A minibinder against the bacterial UPF0234 protein C0617_11405

The target is the bacterial UPF0234 protein C0617_11405, with the sequence: MPSFDIVSKADMQEVDNAVNQTSKEIAQRYDFKGTHNEIALEEDSILLLGADDYKLDAMIDVLKGKLVRRSVSPKCLDFGKKEPASGGAVRQRVAIVQGVSKEKGKEIVKIVKETKIKVQAQIMEDQVRVTGKKIDDLQEVMGLLKKKDLGIELQFVNMRS

The starting binder is: DEREWAEIILANFAGSRDLREARAFFRILLRRARRNPGSRLLRRWVRRFARAYRRMVRRERRR

Predicted starting complex, target first:
């Protein structure tokens, strides 16, 4: 029976590349001169250390630009709380969201049901499977989901007939 | 300036809540040291971080 899977995965090598490019830019940029600002990726979490809130936010803007240039949606960023850091600095941990959460899976199933297209959506561990008799129906659902802003980046994979 | 930077990074490394944060600060130090290979100060800090990080790892691996 025709089906496809809805997943949410970030290319972690490209995330690391974007972080390194961000680090290089802030090291050279005039508006960061004379202040201590750092960014590093470890596993699936980015750590930012900014001299102040403004510098930290500026680093995030640079990071988002580098991510977009590398075809990584900034929607994969889950921003933690800003916290005071030693030396009068500000730190923030930013997680890279991998997989479709249970809550987002339920949201996707609801959207699919509201379309009235003859397909079924099933939540699986970290993805959603959409099954139907007609490939055209699957492609229509896929197109509708691509237009929705769900706050996470989705990929549509494993098309089977 | 370099000393001030290193002390800030060390303080945040020491206050790390988990090994992931500790590794992130160590990675920041290593990156700075690679860019400044002539710095005796950065080499001393790298050795200090390495020893402290190894102690952290041993505590996490108890057993």
């Amino acid at each position: 029976m025709p089906s496809f899977d809805i997943v949410s995965k970030a290319d972690m090598q490209e995330v690391d590349n974007a972080v390194n490019q961000t680090s290089k830019e802030i090291a050279q940029r005039y508006d960061f001169k004379g202040t201590h600002n750092e960014i590093a990726l470890e596993e699936d979490s980015i750590l930012l250390l900014g001299a102040d809130d403004y510098k930290l936010d500026a680093m995030i803007d640079v990071l988002k630009g580098k991510l977009v240039r590398r075809s990584v949606s900034p929607k994969c960023l889950d921003f933690g709380k800003k916290e005071p850091a030693s030396g009068g600095a500000v730190r923030q941990r930013v997680a890279i969201v991998q997989g479709v959460s249970k809550e987002k899976g339920k949201e996707i199933v609801k959207i699919v049901k509201e379309t009235k297209i003859k397909v079924q959506a099933q939540i699986m561990e970290d993805q959603v499977r959409v099954t139907g008799k007609k490939i055209d129906d699957l492609q229509e659902v896929m197109g509708l989901l691509k237009k929705k802003d769900l706050g996470i980046e989705l990929q549509f994979v494993n098309m089977r007939s | 300036d370099e000393r001030e930077w290193a002390e800030i990074i060390l303080a945040n490394f020491a206050g790390s809540r988990d090994l992931r944060e500790a590794r992130a600060f160590f990675r920041i130090l290593l990156r700075r040291a690679r860019r400044n290979p002539g710095s005796r100060l950065l080499r001393r800090w790298v050795r200090r971080f390495a020893r402290a990080y190894r102690r952290m790892v041993r505590r996490e691996r108890r057993r």

Every structure and binding outcome described here is predicted rather than measured.

The first mutant changes binder Asn12 to Phe and Arg17 to Ala, for a large predicted loss. In the starting design, Asn12 hydrogen bonds to the backbone of target Ser86, and Arg17, in a loop, forms a salt bridge with target Glu83. Neither new side chain can make such bonds, which may explain why no reliable complex emerges.

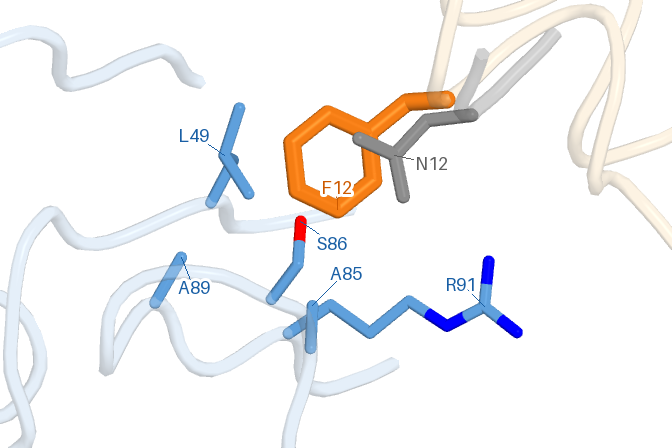
Asn12 to Phe near target Leu49, Ser86 and Arg91, with the old side chain gray, the new one orange and target residues blue. Throughout, dashed lines are the polar contacts of just the one model drawn; a bond that most other predictions lack is treated as absent in the text.

Changing Glu4 to Arg, Arg20 to Ala and Ile28 to Pro in the starting design also gives a large predicted loss. Alanine cannot keep Arg20's salt bridges to target Glu43 and Asp44, and proline may distort the second helix where Ile28 rests against target Glu38 and Ala40.

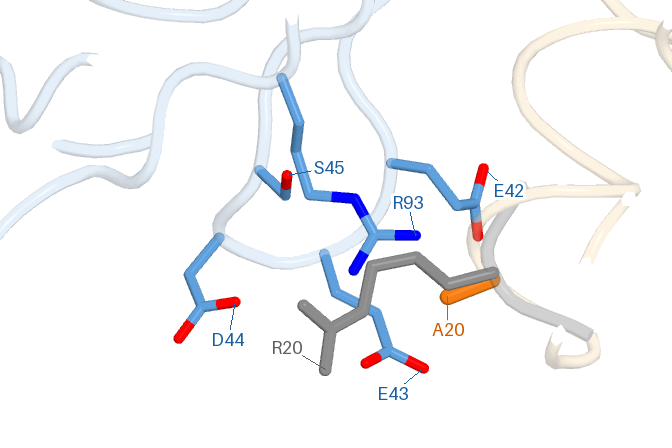
Arg20 to Ala, overlaid on the earlier pose, near target Glu42, Glu43 and Asp44.

With Asn12 to Tyr, Arg23 to Lys and Arg27 to Asn, the predicted loss is large. Both arginines pair with target Glu42, and Arg27 also bonds to the backbone of target Leu41. Asparagine is neutral and probably too short to substitute, while tyrosine may disturb the bond to target Ser86.

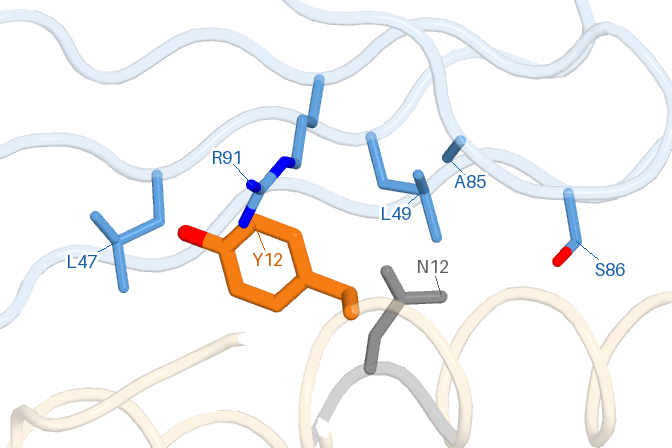
Asn12 to Tyr near target Leu47, Leu49 and Ser86.

Asp1 to Gly, Arg23 to Lys and Phe25 to Leu together bring a large predicted loss. Beforehand, Asp1 only grazes target His36, Arg23 pairs with target Glu42 and Glu43, and Phe25 lies against target Leu47. The latter two edits preserve charge and hydrophobicity, so the contacts do not explain so severe a result.

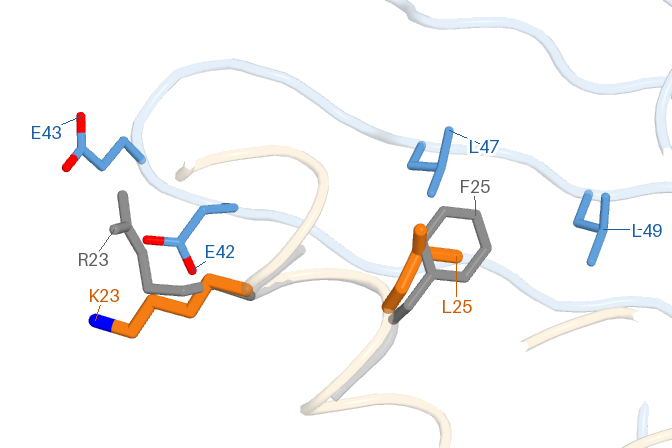
Arg23 to Lys and Phe25 to Leu near target Glu42, Glu43, Leu47 and Leu49.

Replacing two residues, Glu4 to Asp and Ile28 to Phe, produces a large predicted loss. The shorter acid may lose Glu4's contact with target His36, and a rigid ring may fit poorly over target Glu38 and Ala40. There is no dependable model of the complex to distinguish these possibilities.

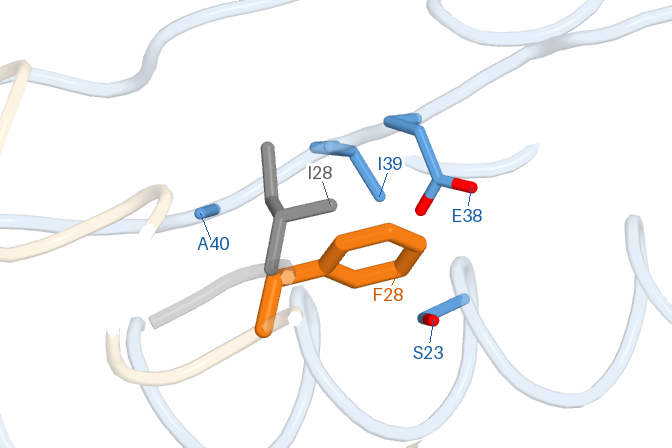
Ile28 to Phe, overlaid on the earlier pose, near target Glu38, Ile39 and Ala40.

The mutant with Glu21 to Tyr, Ala24 to Ile, Arg31 to Phe and Arg35 to Pro shows a large predicted loss. It removes the acid that pairs with target Arg91 and Arg93, along with the arginine that bonds to the backbone of target Ile39. Crowding of target Leu47 by isoleucine, or helix strain from proline, could also contribute.

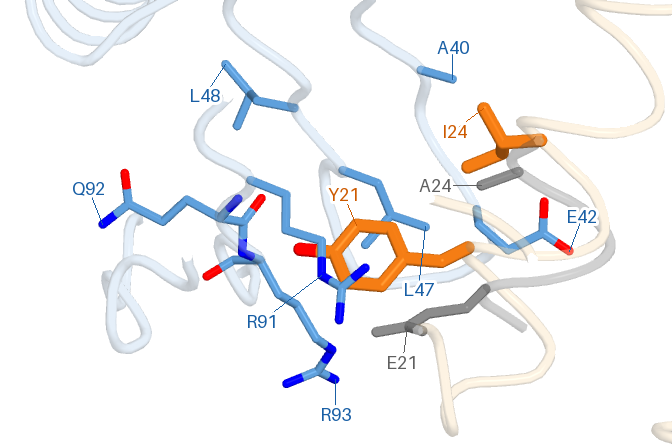
Glu21 to Tyr and Ala24 to Ile near target Leu47, Arg91 and Arg93.

For Ile8 to Ala, Phe25 to Met and Ile28 to Trp, the outcome is a large predicted loss. Ile8 makes only glancing contacts, and alanine offers still less surface. Methionine alters the packing against target Leu47, and tryptophan may be too bulky beside target Ala40.

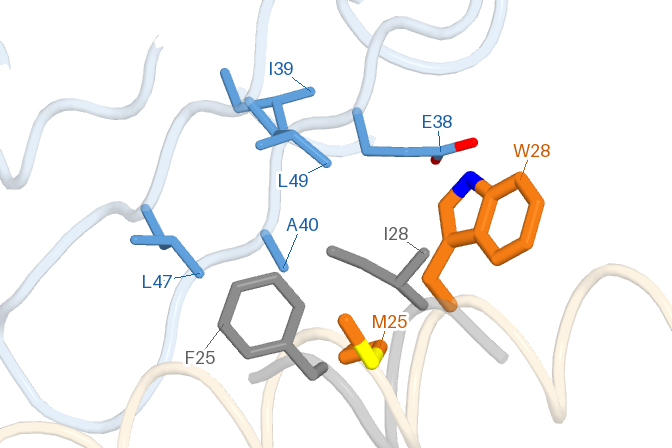
Ile28 to Trp and Phe25 to Met, overlaid on the earlier pose, near target Glu38, Ala40 and Leu47.

Combining Asp1 to His, Ala11 to Ser, Asp18 to Tyr and Arg32 to His leads to a large predicted loss. The first two positions hardly meet the target. The likelier cause is the removal of charges that form salt bridges, from Asp18 to target Arg93 and from Arg32 to target Glu38.

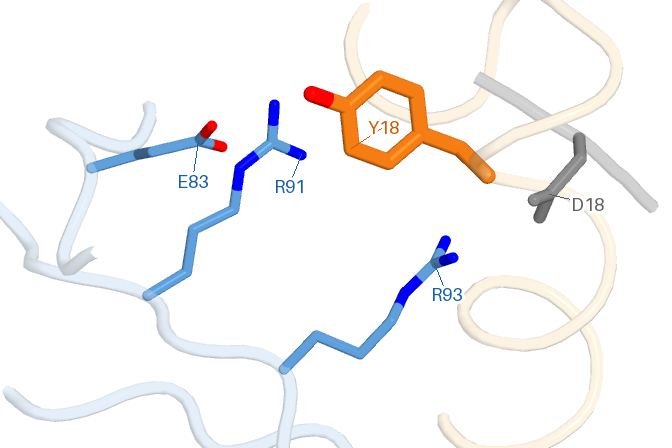
Asp18 to Tyr, overlaid on the earlier pose, near target Glu83, Arg91 and Arg93.

Asp18 to Asn with Arg27 to Phe likewise yields a large predicted loss. Asparagine keeps the shape of aspartate but lacks the charge that attracts target Arg93, and phenylalanine cannot bond to target Leu41 or Glu42 as arginine does. Either edit could be responsible.

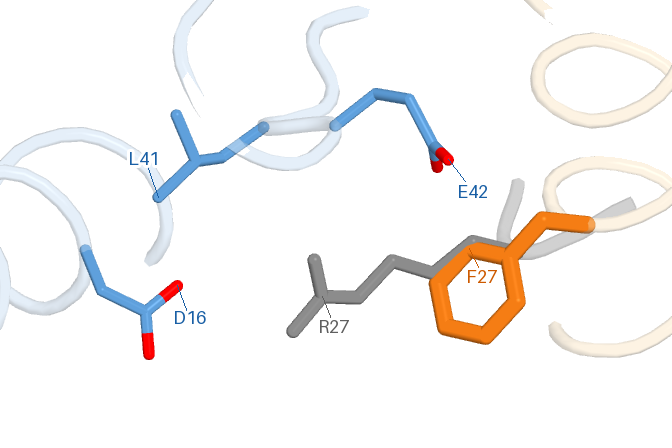
Arg27 to Phe near target Asp16, Leu41 and Glu42.

Ile8 to Phe and Gly15 to Glu, both in the first helix, give a predicted gain, and this mutant replaces the start as the working design. Where isoleucine only brushes the surface, the ring settles against target His36, Leu49 and Ala89. Glu15 adds a hydrogen bond to target Ser86 and a backbone hydrogen bond with target Arg91, while binder Asn12 now meets target Leu49. Both edits plausibly fill out a loosely packed edge, though their shares cannot be separated.

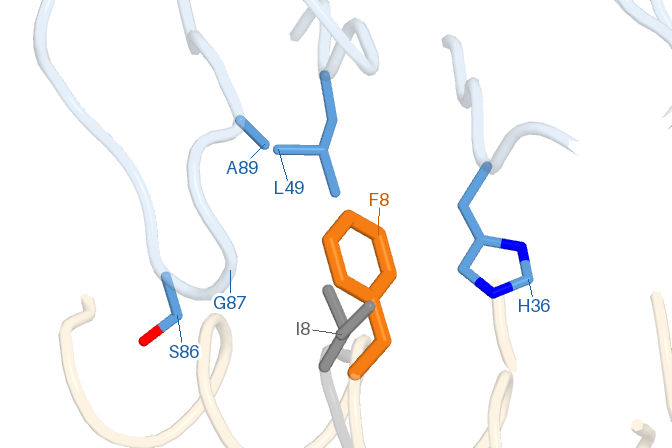
Ile8 to Phe near target His36, Leu49 and Ala89.

On this background, Arg23 to Lys and Phe25 to Leu leave predicted binding essentially unchanged and are not kept. Lysine holds the salt bridge to target Glu42 but not Glu43, and leucine reaches target Leu47 but not Leu49. The lost contacts appear dispensable here. The earlier loss with these edits may reflect the different background or the accompanying Asp1 to Gly.

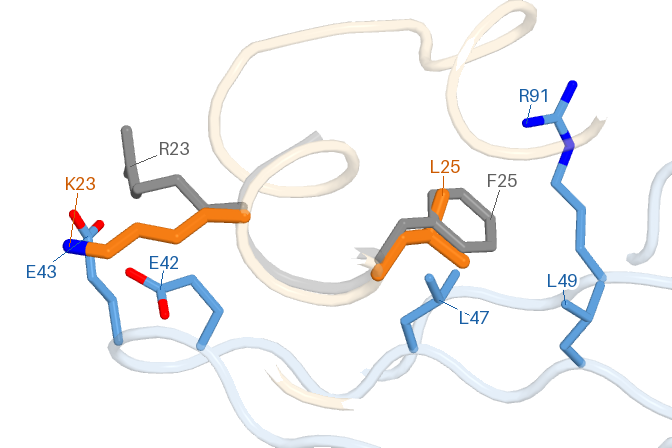
Arg23 to Lys and Phe25 to Leu near target Glu42, Glu43, Leu47 and Leu49.

Glu4 to Trp, Arg17 to Tyr and Arg23 to Leu cause a large predicted loss, and the binder can no longer be placed with confidence. The arginines supply salt bridges to target Glu83, Glu42 and Glu43. Unlike lysine, leucine at position 23 offers its acidic neighbors no countercharge, which may be part of the cost.

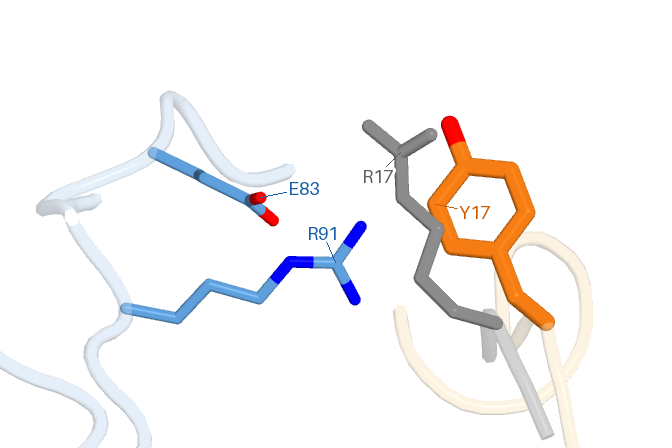
Arg17 to Tyr, overlaid on the earlier pose, near target Glu83 and Arg91.

A mutant carrying Arg20 to Gln, Phe25 to Leu, Phe26 to Leu and Trp45 to Met earns a predicted gain and becomes the working design. Position 20 trades salt bridges with target Glu43 and Asp44 for hydrogen bonds to target Asp44, Ser45 and the Glu42 backbone. A neutral amide, able to both donate and accept, may suit this polar turn. Leu25 still meets target Leu47, and binder Glu15 gains a salt bridge to target Arg91. Binder positions 26 and 45 make no lasting target contact.

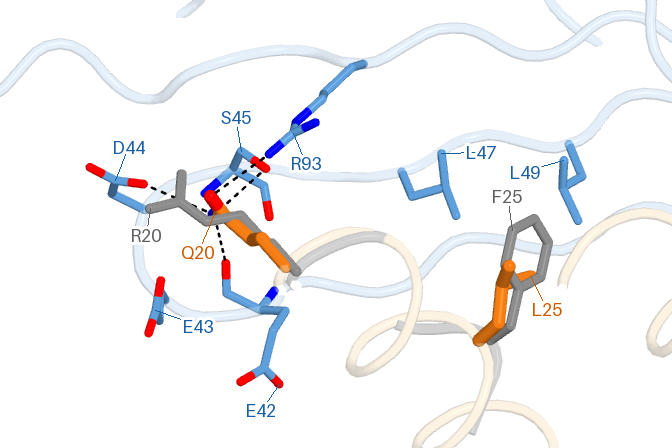
Arg20 to Gln and Phe25 to Leu near target Glu42, Asp44, Ser45 and Leu47.

Arg17 to Pro, Arg23 to Lys and Phe49 to Thr bring a further predicted gain, and all are carried forward. Proline gives up the salt bridge to target Glu83 and rests against target Arg91, perhaps also stiffening the binder's loop. Lys23 stays against target Glu42, and Thr49 lies off the interface. Binder positions 15 and 23 lose their salt bridges, but Asn12 and Glu21 gain packing with target Ser86 and Leu47 respectively, suggesting that closer fit outweighs the lost charge pairs.

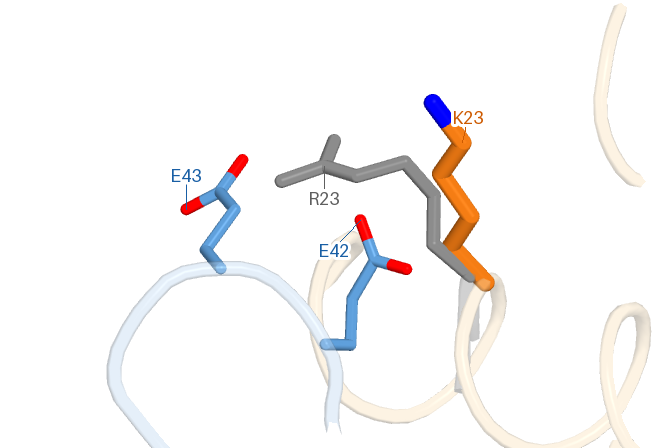
Arg23 to Lys near target Glu42 and Glu43.

Changing Gln20 to Lys, Lys23 to Asn and Arg27 to Asn results in a large predicted loss. Lys20 has only a salt bridge to target Asp44 in place of glutamine's hydrogen bond network. Asn23 loses hold of target Glu42, and Asn27 scarcely reaches target Leu41. Binder Pro17 and Asp18 also lose their contacts with target Arg91 and Arg93, and new packing elsewhere apparently cannot compensate.

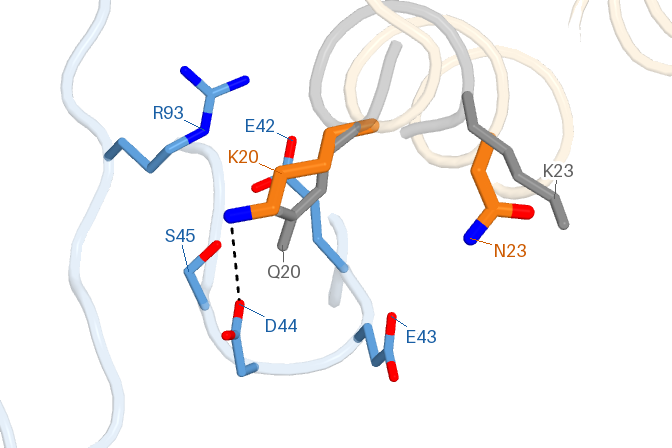
Gln20 to Lys and Lys23 to Asn near target Glu42, Asp44 and Ser45.

With Glu4 to Thr, Asn12 to Thr and Pro17 to Asp, there is a large predicted loss. Thr4 gains a hydrogen bond to target His36, but Thr12 lacks asparagine's bond to the target Ser86 backbone, and Asp17 finds no stable partner. Binder Glu21 also parts from target Arg93. The damage around the binder's loop seems to exceed the benefit near its tip.

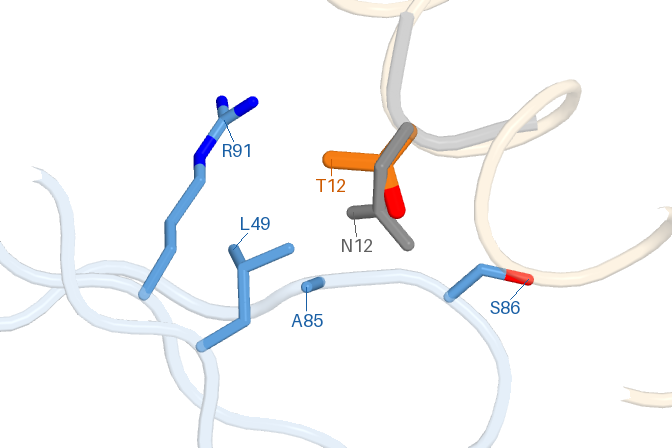
Asn12 to Thr near target Leu49, Ser86 and Arg91.

Phe8 to Asn, Pro17 to Glu, Leu25 to Trp and Ile28 to Val add up to a large predicted loss. All four alter packing residues, and no trustworthy complex results. A small polar amide is unlikely to replace the ring against target His36, Leu49 and Ala89, though the other edits may matter as much.

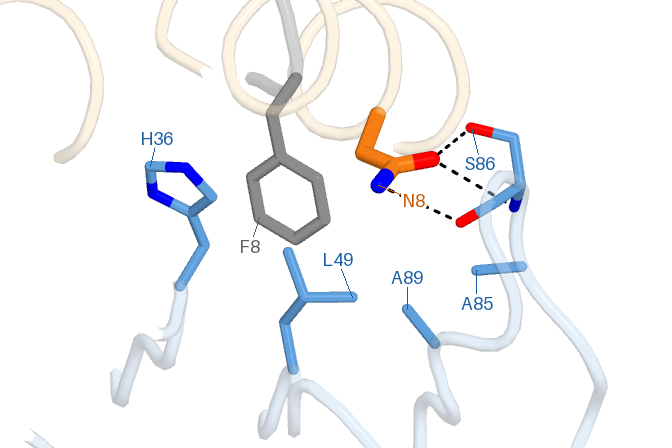
Phe8 to Asn near target His36, Leu49 and Ala89.

Ser16 to Ala, Leu30 to Arg and Arg32 to Lys deliver a predicted gain and join the working design. None of the new side chains contacts the target consistently, and position 32 loses its salt bridge to target Glu38. Binder Arg35 gains a hydrogen bond to target Ser23, but the contacts do not clearly account for the result.

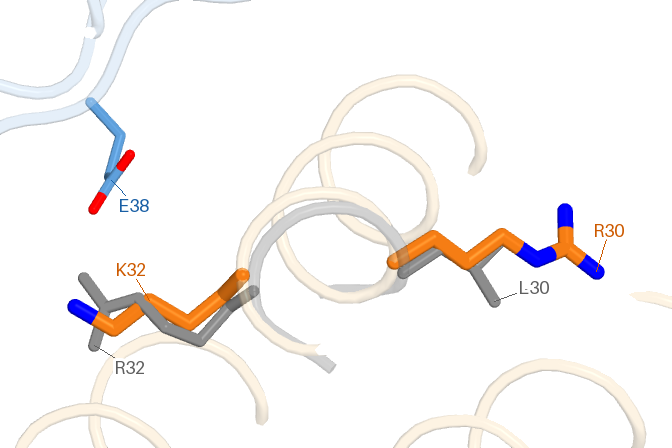
Arg32 to Lys and Leu30 to Arg, shown with target Glu38.

For Glu4 to Lys, Ile9 to Leu and Arg27 to Gln, the predicted loss is large. Glu4 and Ile9 make only light contact, whereas Arg27 in the working design pairs with target Asp16 and bonds to the target Leu41 backbone. Glutamine does neither. The binder shifts, and Gln20 and Arg35 lose hydrogen bonds, which suggests that Arg27 anchors the second helix.

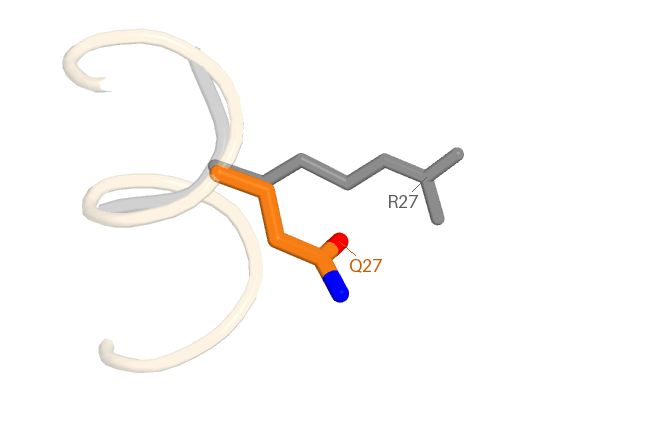
Arg27 to Gln, with the earlier binder overlaid on the new pose.

The best design overall is the one completed by Ser16 to Ala, Leu30 to Arg and Arg32 to Lys, a large predicted gain over the start with a confidently modelled interface. Its sequence is: DEREWAEFILANFAEAPDLQEAKALLRILRRKARRNPGSRLLRRMVRRTARAYRRMVRRERRR

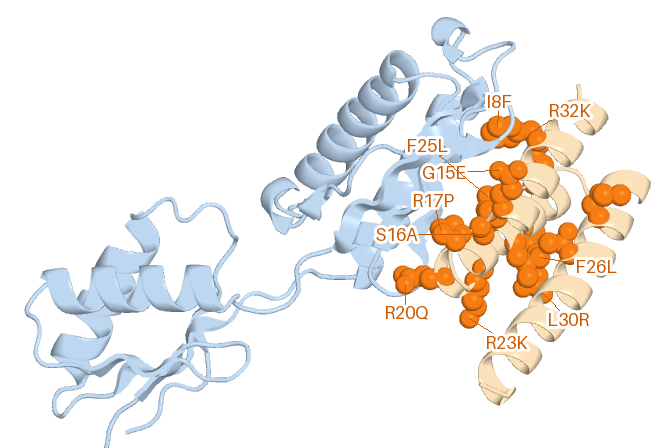
The final complex, with the target pale blue, the binder pale orange and side chains that differ from the start as orange spheres.

Because every mutant combines edits, preferences at single positions remain inferences. On the binder's first helix, the predictions favor Trp5 against target His36 and Glu38, an aromatic ring at position 8 against target His36, Leu49 and Ala89, and Asn12 and Glu15 bonding to target Ser86. Facing target Arg91 and Arg93, they favor proline at 17 and acids at 18 and 21.

On the second helix, they favor glutamine at 20 for target Asp44 and Ser45, a positive charge at 23 beside target Glu42, and arginines at 27 and 31 to reach the target backbone. Ala24 and leucine or phenylalanine at 25 cover target Leu47, while Ile28 lies over target Glu38 and Ala40. The predictions disfavor combinations that replace Asn12, Arg27 or Ile28, neutralize Asp18 or Glu21, or put proline within this helix.